The surface this binder covered was mostly helical, a spread of alanines, leucines and valines with charged side chains among them. It belonged to an anti-sigma factor from Gordonia, and the binder was a three-helix miniprotein of 78 residues. Every structure and outcome here was computed, not measured at the bench.

The target sequence was: MNPLPEPPYSADLLADYDAGVLSPEVSAHLRSHLNDDARAQRILAALAATRAELASTPPPLQEVPAAVAERLQHLVEGLGNTSA

The binder started as: SSEEEKEVIIAGGKLAKQYLIYKSMDKLSEEEEKHFKKTEKILIFIAKPITKELGSPEEGLSVAVNYFILLFINVLNQ

Predicted starting complex, target first:
């Protein structure tokens, strides 16, 4: 039995929640407690603002070198495999 | 739109992964170092809202990088 997270919730946990990568059980737990957590709400709002800043900022000016691109692909595949 | 949002998420995820790969390397060439510095500068700028809330540039950058990768993974799993 995995313990459910307790407040204060870390910014990394809130980022996981907002990104939609948490289990349904943990996500429902957080959702039910966030309405009464002003600090968590401010962090979630700051994450939304960070997304908005990303949307308004163009990608890097330089192309990614091919060797780096291949390593990026392997990193993505590794993260997907370990988050099952 | 949903397609525009996905494109932004993919761009952010690639930027964050570039940063992490460079940070993990023992040695960078001159070109890689230049690219790493540009990547880091862009991420620091984008992370300002979360940095301001957390009160730590290092923590804000770390959270933003992780967040962008998680968003990217979620898009890939759809």
């Amino acid at each position: 039995m995995n313990p459910l997270p307790e407040p204060p919730y870390s910014a990394d946990l809130l980022a996981d929640y907002d990104a939609g990568v948490l289990s349904p059980e943990v996500s429902a737990h957080l959702r039910s407690h966030l309405n009464d957590d002003a600090r968590a709400q401010r962090i979630l709002a700051a994450l939304a603002a960070t997304r908005a800043e990303l949307a308004s900022t163009p990608p890097p000016l330089q192309e990614v070198p091919a060797a780096v691109a291949e390593r990026l692909q392997h990193l993505v595949e590794g993260l997907g495999n370990t988050s099952a | 739109s949903s397609e525009e949002e996905k494109e932004v998420i993919i761009a952010g995820g690639k930027l964050a992964k570039q940063y992490l790969i460079y940070k993990s390397m023992d040695k960078l060439s001159e070109e890689e170092e230049k690219h790493f510095k540009k990547t880091e500068k862009i991420l620091i700028f984008i992370a300002k809202p979360i940095t301001k809330e957390l009160g730590s540039p290092e923590e804000g950058l770390s959270v933003a990088v992780n967040y962008f990768i998680l968003l990217f993974i979620n898009v890939l799993n759809q």

Each design was one edit away from the incumbent, the best binder up to that point.

Once Y67H was made, binding was expected to fall far below that of the incumbent. The binder's Tyr67, on helix 3, had hydrogen-bonded to the target's Asp18 and Arg51. Histidine kept only the Asp18 bond and lost touch with target Ala19, so the smaller ring probably could not span the site.

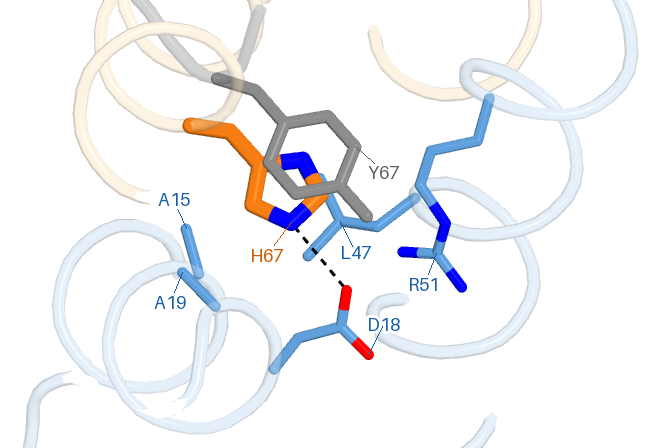
Y67H is shown with the old side chain in gray, the new one in orange, and the target's Ala15, Asp18, Ala19, Leu47 and Arg51 in blue. Here and below, any dashes link polar atoms that lie close in one sampled model; the description keeps to bonds found in a majority of the models.

Honestly, I50T looked like a big step backward in the prediction. The binder's Ile50, on helix 2, had rested against target Leu47, with a backbone hydrogen bond to target Thr50. The edited binder could not be placed reliably, so blaming threonine's smaller, more polar side chain remained a guess.

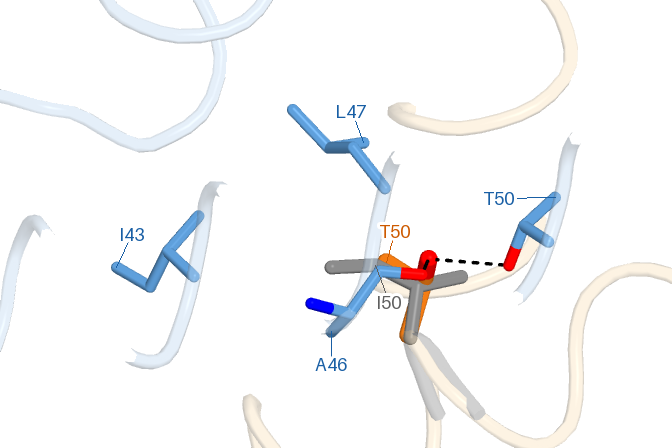
I50T is shown with the target's Ile43, Ala46, Leu47 and Thr50.

Judged against the incumbent, the I50V design's predicted hold was far looser. Valine only grazed the target's Ala46, Leu47 and Thr50. It is nonpolar like isoleucine but one carbon smaller, which suggested that this position needed reach as well as hydrophobicity.

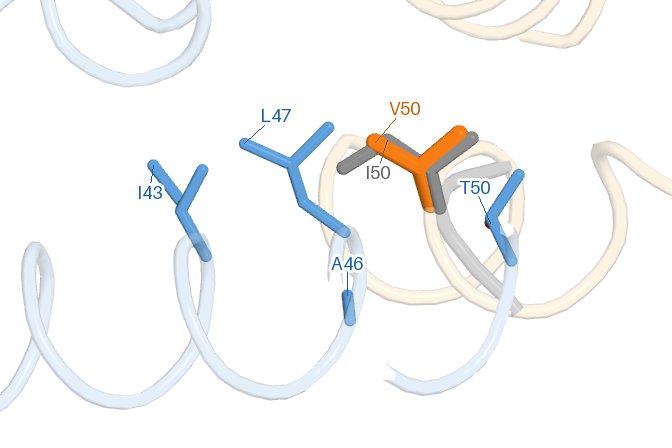
I50V appears beside the target's Ile43, Ala46, Leu47 and Thr50.

With Y67F, binding was expected to decrease. Phenylalanine preserved the packing against the target's Ala15, Asp18, Ala19 and Leu47, but had no hydroxyl to bond with Asp18 and Arg51. That was the likely cost, and the starting binder remained the incumbent.

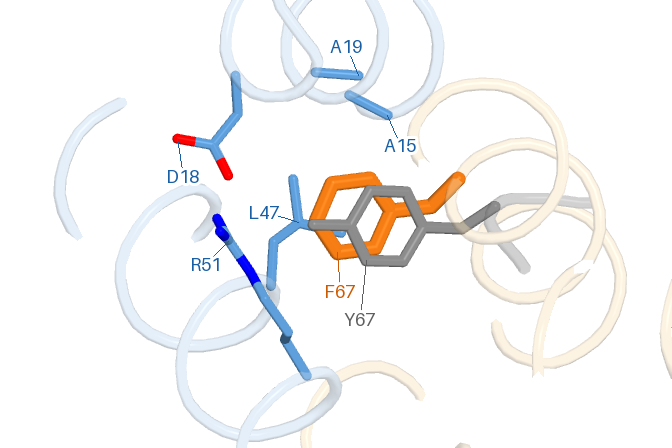
Y67F is drawn among the target's Ala15, Asp18, Ala19, Leu47 and Arg51.

V8A looked like an improvement in predicted binding, and it was carried forward. On helix 1, the binder's Val8 had touched target Leu54 and Ala55; alanine touched Ala55 and Pro58, while binder Leu15 picked up target Pro59. Perhaps the smaller side chain let the helix settle against that loop.

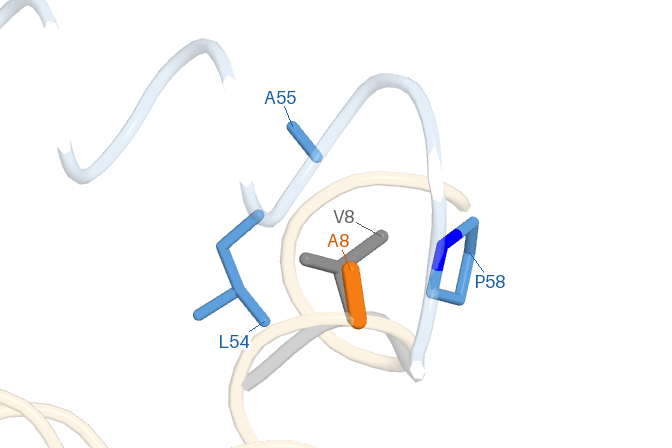
V8A is shown with the target's Leu54, Ala55 and Pro58.

Against this new incumbent, the modelled hold of F45Y was neither firmer nor looser. The binder's Phe45, on helix 2, had leaned on target Glu53, whereas tyrosine just brushed that residue and Thr57. A tie did not replace the incumbent, so phenylalanine stayed.

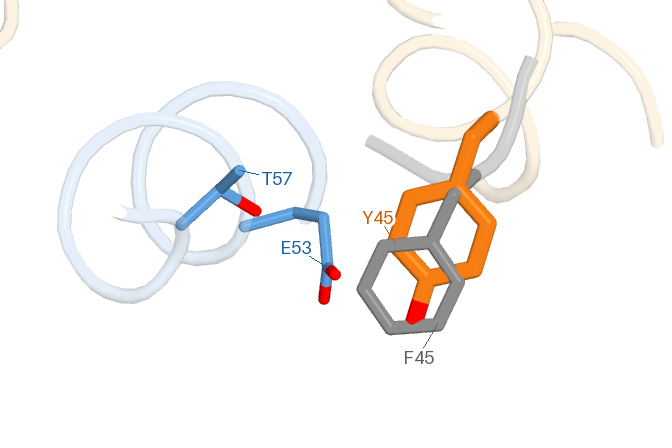
F45Y appears beside the target's Glu53 and Thr57.

Once N74R was in place, binding was expected to stay level. The binder's Asn74, on helix 3, had hydrogen-bonded to the backbone of target Ala19. Arginine reached the backbone of Asp18 too, without any evident benefit.

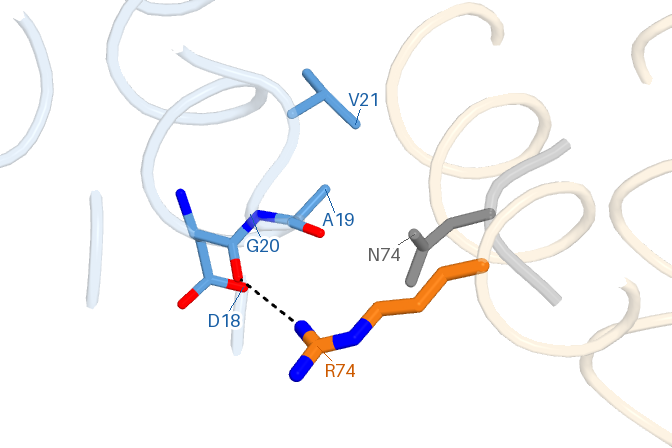
N74R is drawn with the target's Asp18, Ala19, Gly20 and Val21.

L70K looked like a step forward in the prediction, and it joined V8A in the incumbent. The binder's Leu70, on helix 3, had lain against target Asp16 and Val21. Lysine kept the Val21 contact and formed a salt bridge with Asp16. A hydrocarbon stem with a positive tip presumably suited this half-greasy, half-acidic patch.

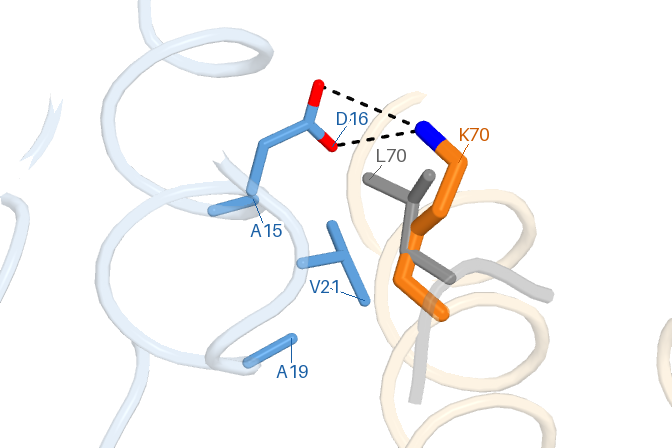
L70K is shown with the target's Ala15, Asp16, Ala19 and Val21.

Compared with that incumbent, N74Y had much the same predicted grip. By now the binder's Asn74 only skimmed target Ala19, Gly20 and Val21. Tyrosine settled against Gly20, but a glycine in a loop probably offered the ring little to hold.

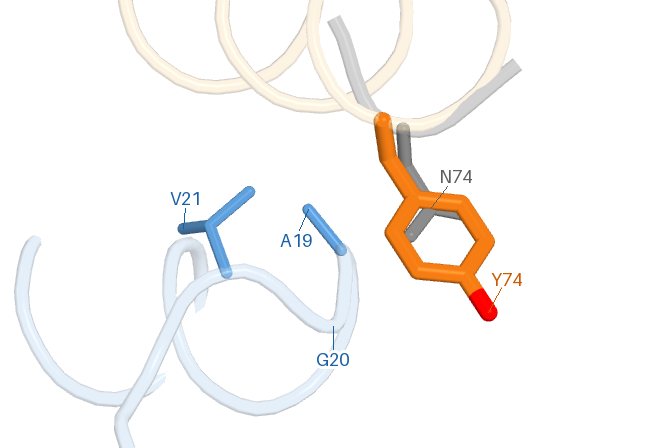
N74Y appears beside the target's Ala19, Gly20 and Val21.

With P49D, binding was expected to hold steady. The binder's Pro49, on helix 2, had contacted target Ala49 and Thr50, and aspartate retained only Ala49. A new salt bridge between binder Lys48 and target Glu53 may have made up the difference.

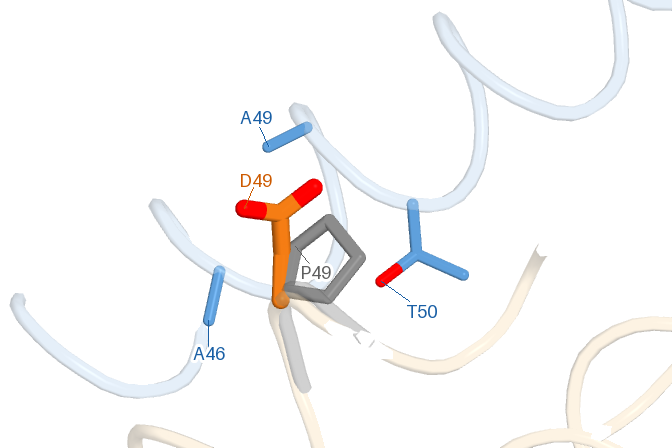
P49D is drawn with the target's Ala46, Ala49 and Thr50.

Frankly, Y67W looked like a major setback for predicted binding. Tryptophan still hydrogen-bonded to target Asp18, but gave up the Arg51 bond and the Ala19 contact, and binder Leu71 came away from Arg51 as well. Like histidine and phenylalanine, it apparently could not reproduce tyrosine's combination of shape and hydrogen bonding.

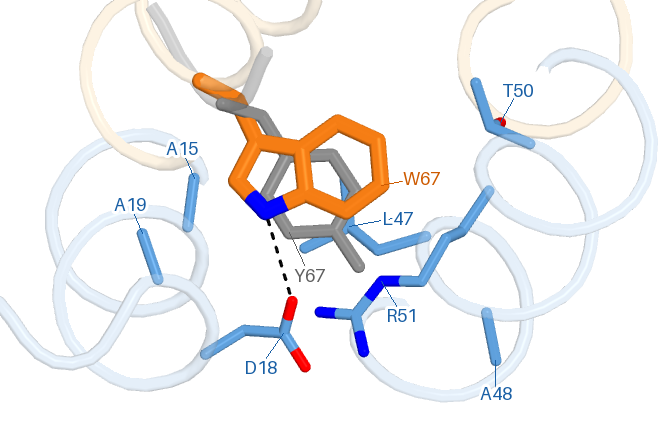
W67 from the Y67W edit is shown among the target's Ala15, Asp18, Ala19, Leu47, Thr50 and Arg51.

Judged against the incumbent, the computed hold of Q18E was about the same. Like the binder's Gln18 on helix 1, glutamate touched target Val64, and it added Leu72. Elsewhere, binder Tyr67 lost its hydrogen bond to target Arg51, a hint that this bond alone did not explain tyrosine's value.

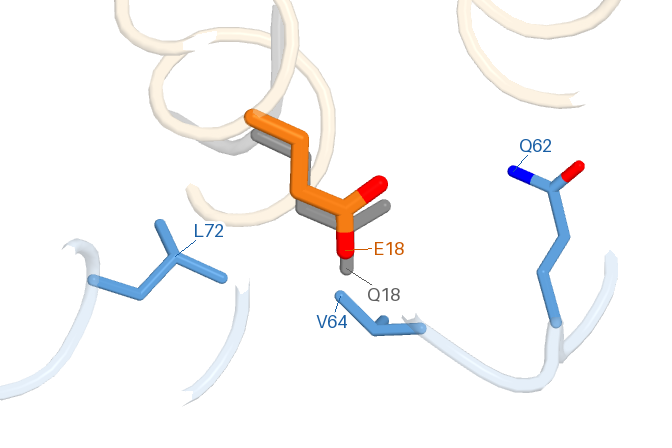
Q18E appears with the target's Gln62, Val64 and Leu72.

Once K17L was introduced, binding was expected to increase, and the edit was kept alongside V8A and L70K. In the incumbent, Lys17 on helix 1 had no lasting contact with the target, whereas leucine nestled against target Leu72. The binder's Phe72 and Ile73 also gained target Val76 and Leu79, respectively, and its Ser24 hydrogen-bonded to target Arg71. Trading a charge for a nonpolar side chain plausibly helped seat this hydrophobic target helix.

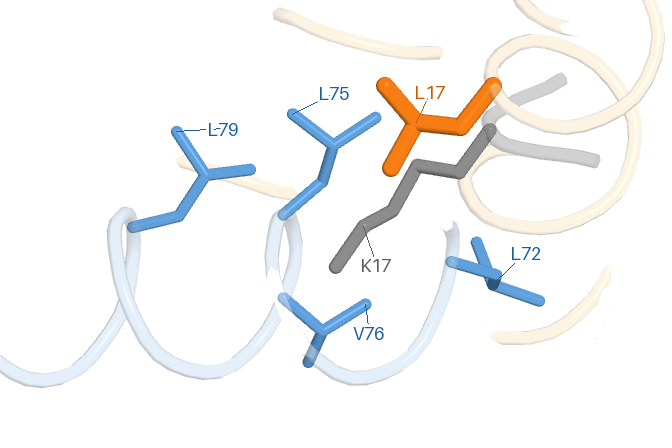
K17L is drawn with the target's Leu72, Leu75, Val76 and Leu79.

Honestly, E53L looked like a wash in the prediction. The binder's Glu53, on helix 2, had lain against target Arg42, Ile43 and Ala46, forming a salt bridge with the arginine. Leucine kept the packing without the bridge, suggesting that the charge was dispensable.

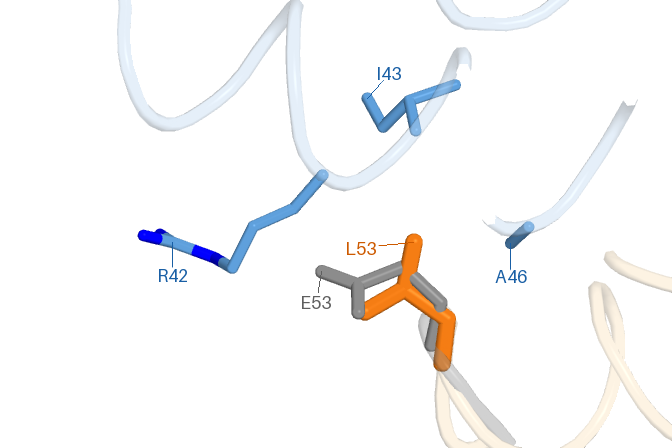
E53L is shown beside the target's Arg42, Ile43 and Ala46.

Next to the incumbent, N77D was modelled as neither tighter nor weaker. Neither asparagine nor aspartate made a stable target contact from this spot at the end of the binder's helix 3, which fitted the lack of change.

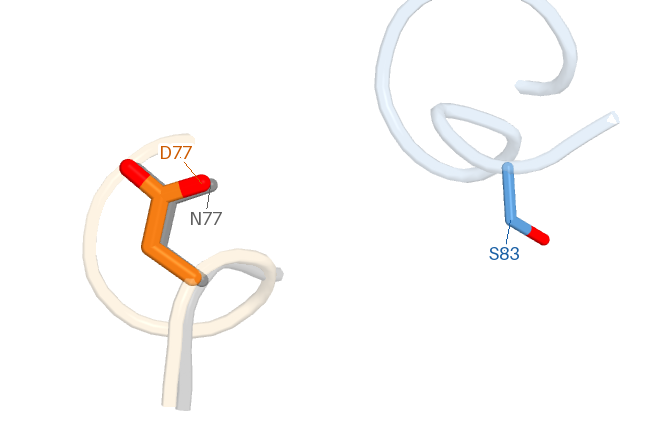
N77D appears with the target's Ser83.

With L54M, binding was expected to remain where it was. The binder's Leu54, on helix 2, had touched target Ala11 and Ile43, and methionine kept only Ala11. New packing between binder Ile50 and target Thr50 possibly compensated.

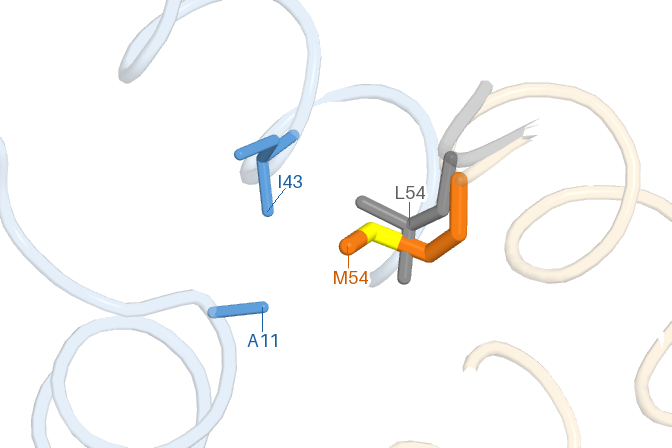
L54M is drawn with the target's Ala11 and Ile43.

Y22I looked like a draw in predicted binding. On the binder's helix 1, isoleucine met target Val68 just as Tyr22 had, so this contact seemed to need neither the ring nor its hydroxyl.

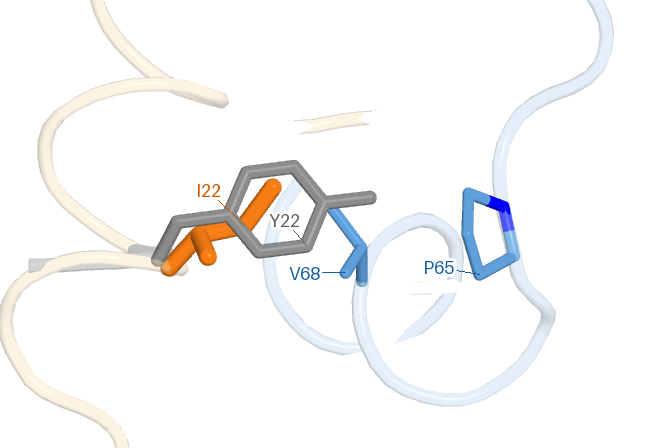
Y22I is shown beside the target's Pro65 and Val68.

Set against the incumbent, the predicted hold of K38E was essentially unchanged. From the binder's helix 2, lysine and glutamate alike made only glancing contact with target Gln62, probably too little for the charge reversal to matter.

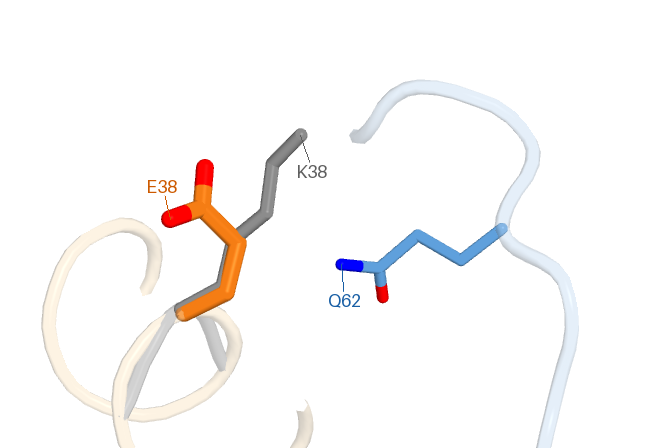
K38E appears with the target's Gln62.

Once E53P was made, binding was expected to stay level with the incumbent. Proline kept target Ala46 but lost Ile43 and the Arg42 salt bridge, while binder Ile50 gained a contact with Ala46. Proline often disturbs a helix, and the contacts did not fully explain why it was tolerated here.

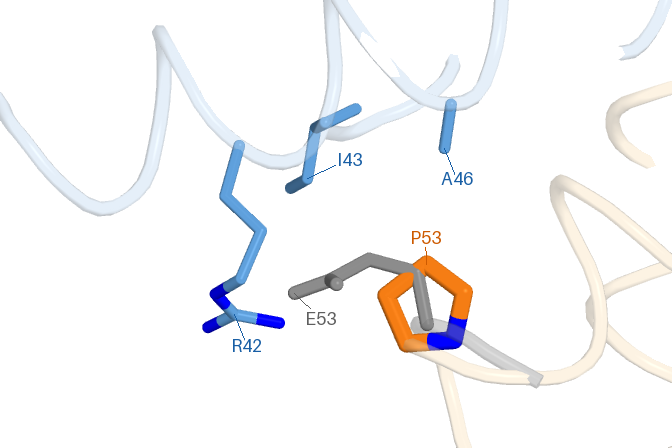
E53P is drawn with the target's Arg42, Ile43 and Ala46.

The best design overall was V8A/K17L/L70K, predicted to bind far better than the start. Its sequence was: SSEEEKEAIIAGGKLALQYLIYKSMDKLSEEEEKHFKKTEKILIFIAKPITKELGSPEEGLSVAVNYFIKLFINVLNQ

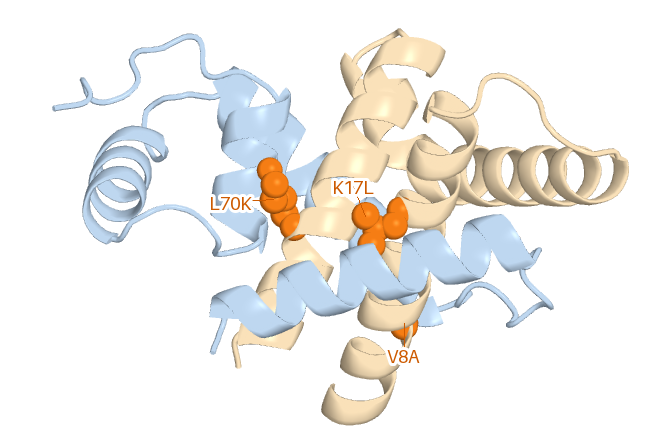
The whole final complex is shown with the target in pale blue, the binder in pale orange, and the V8A/K17L/L70K side chains as orange spheres.

So what did this target want from a binder? Of the positions tested, the predictions leaned hardest on the binder's Tyr67, with its ring packed and its hydroxyl bonded to target Asp18 and Arg51, and on its Ile50, reaching target Leu47. They also favored a small alanine at binder position 8 near target Ala55, a nonpolar leucine at 17 facing target Leu72, and a positive lysine at 70 beside target Asp16.

Binder positions 18, 22, 38, 45, 49, 53, 54, 74 and 77 accepted the edits tried without a predicted gain. The things to avoid, on these predictions, were exchanging the binder's Tyr67 for another aromatic residue and shortening its Ile50, even by a single carbon.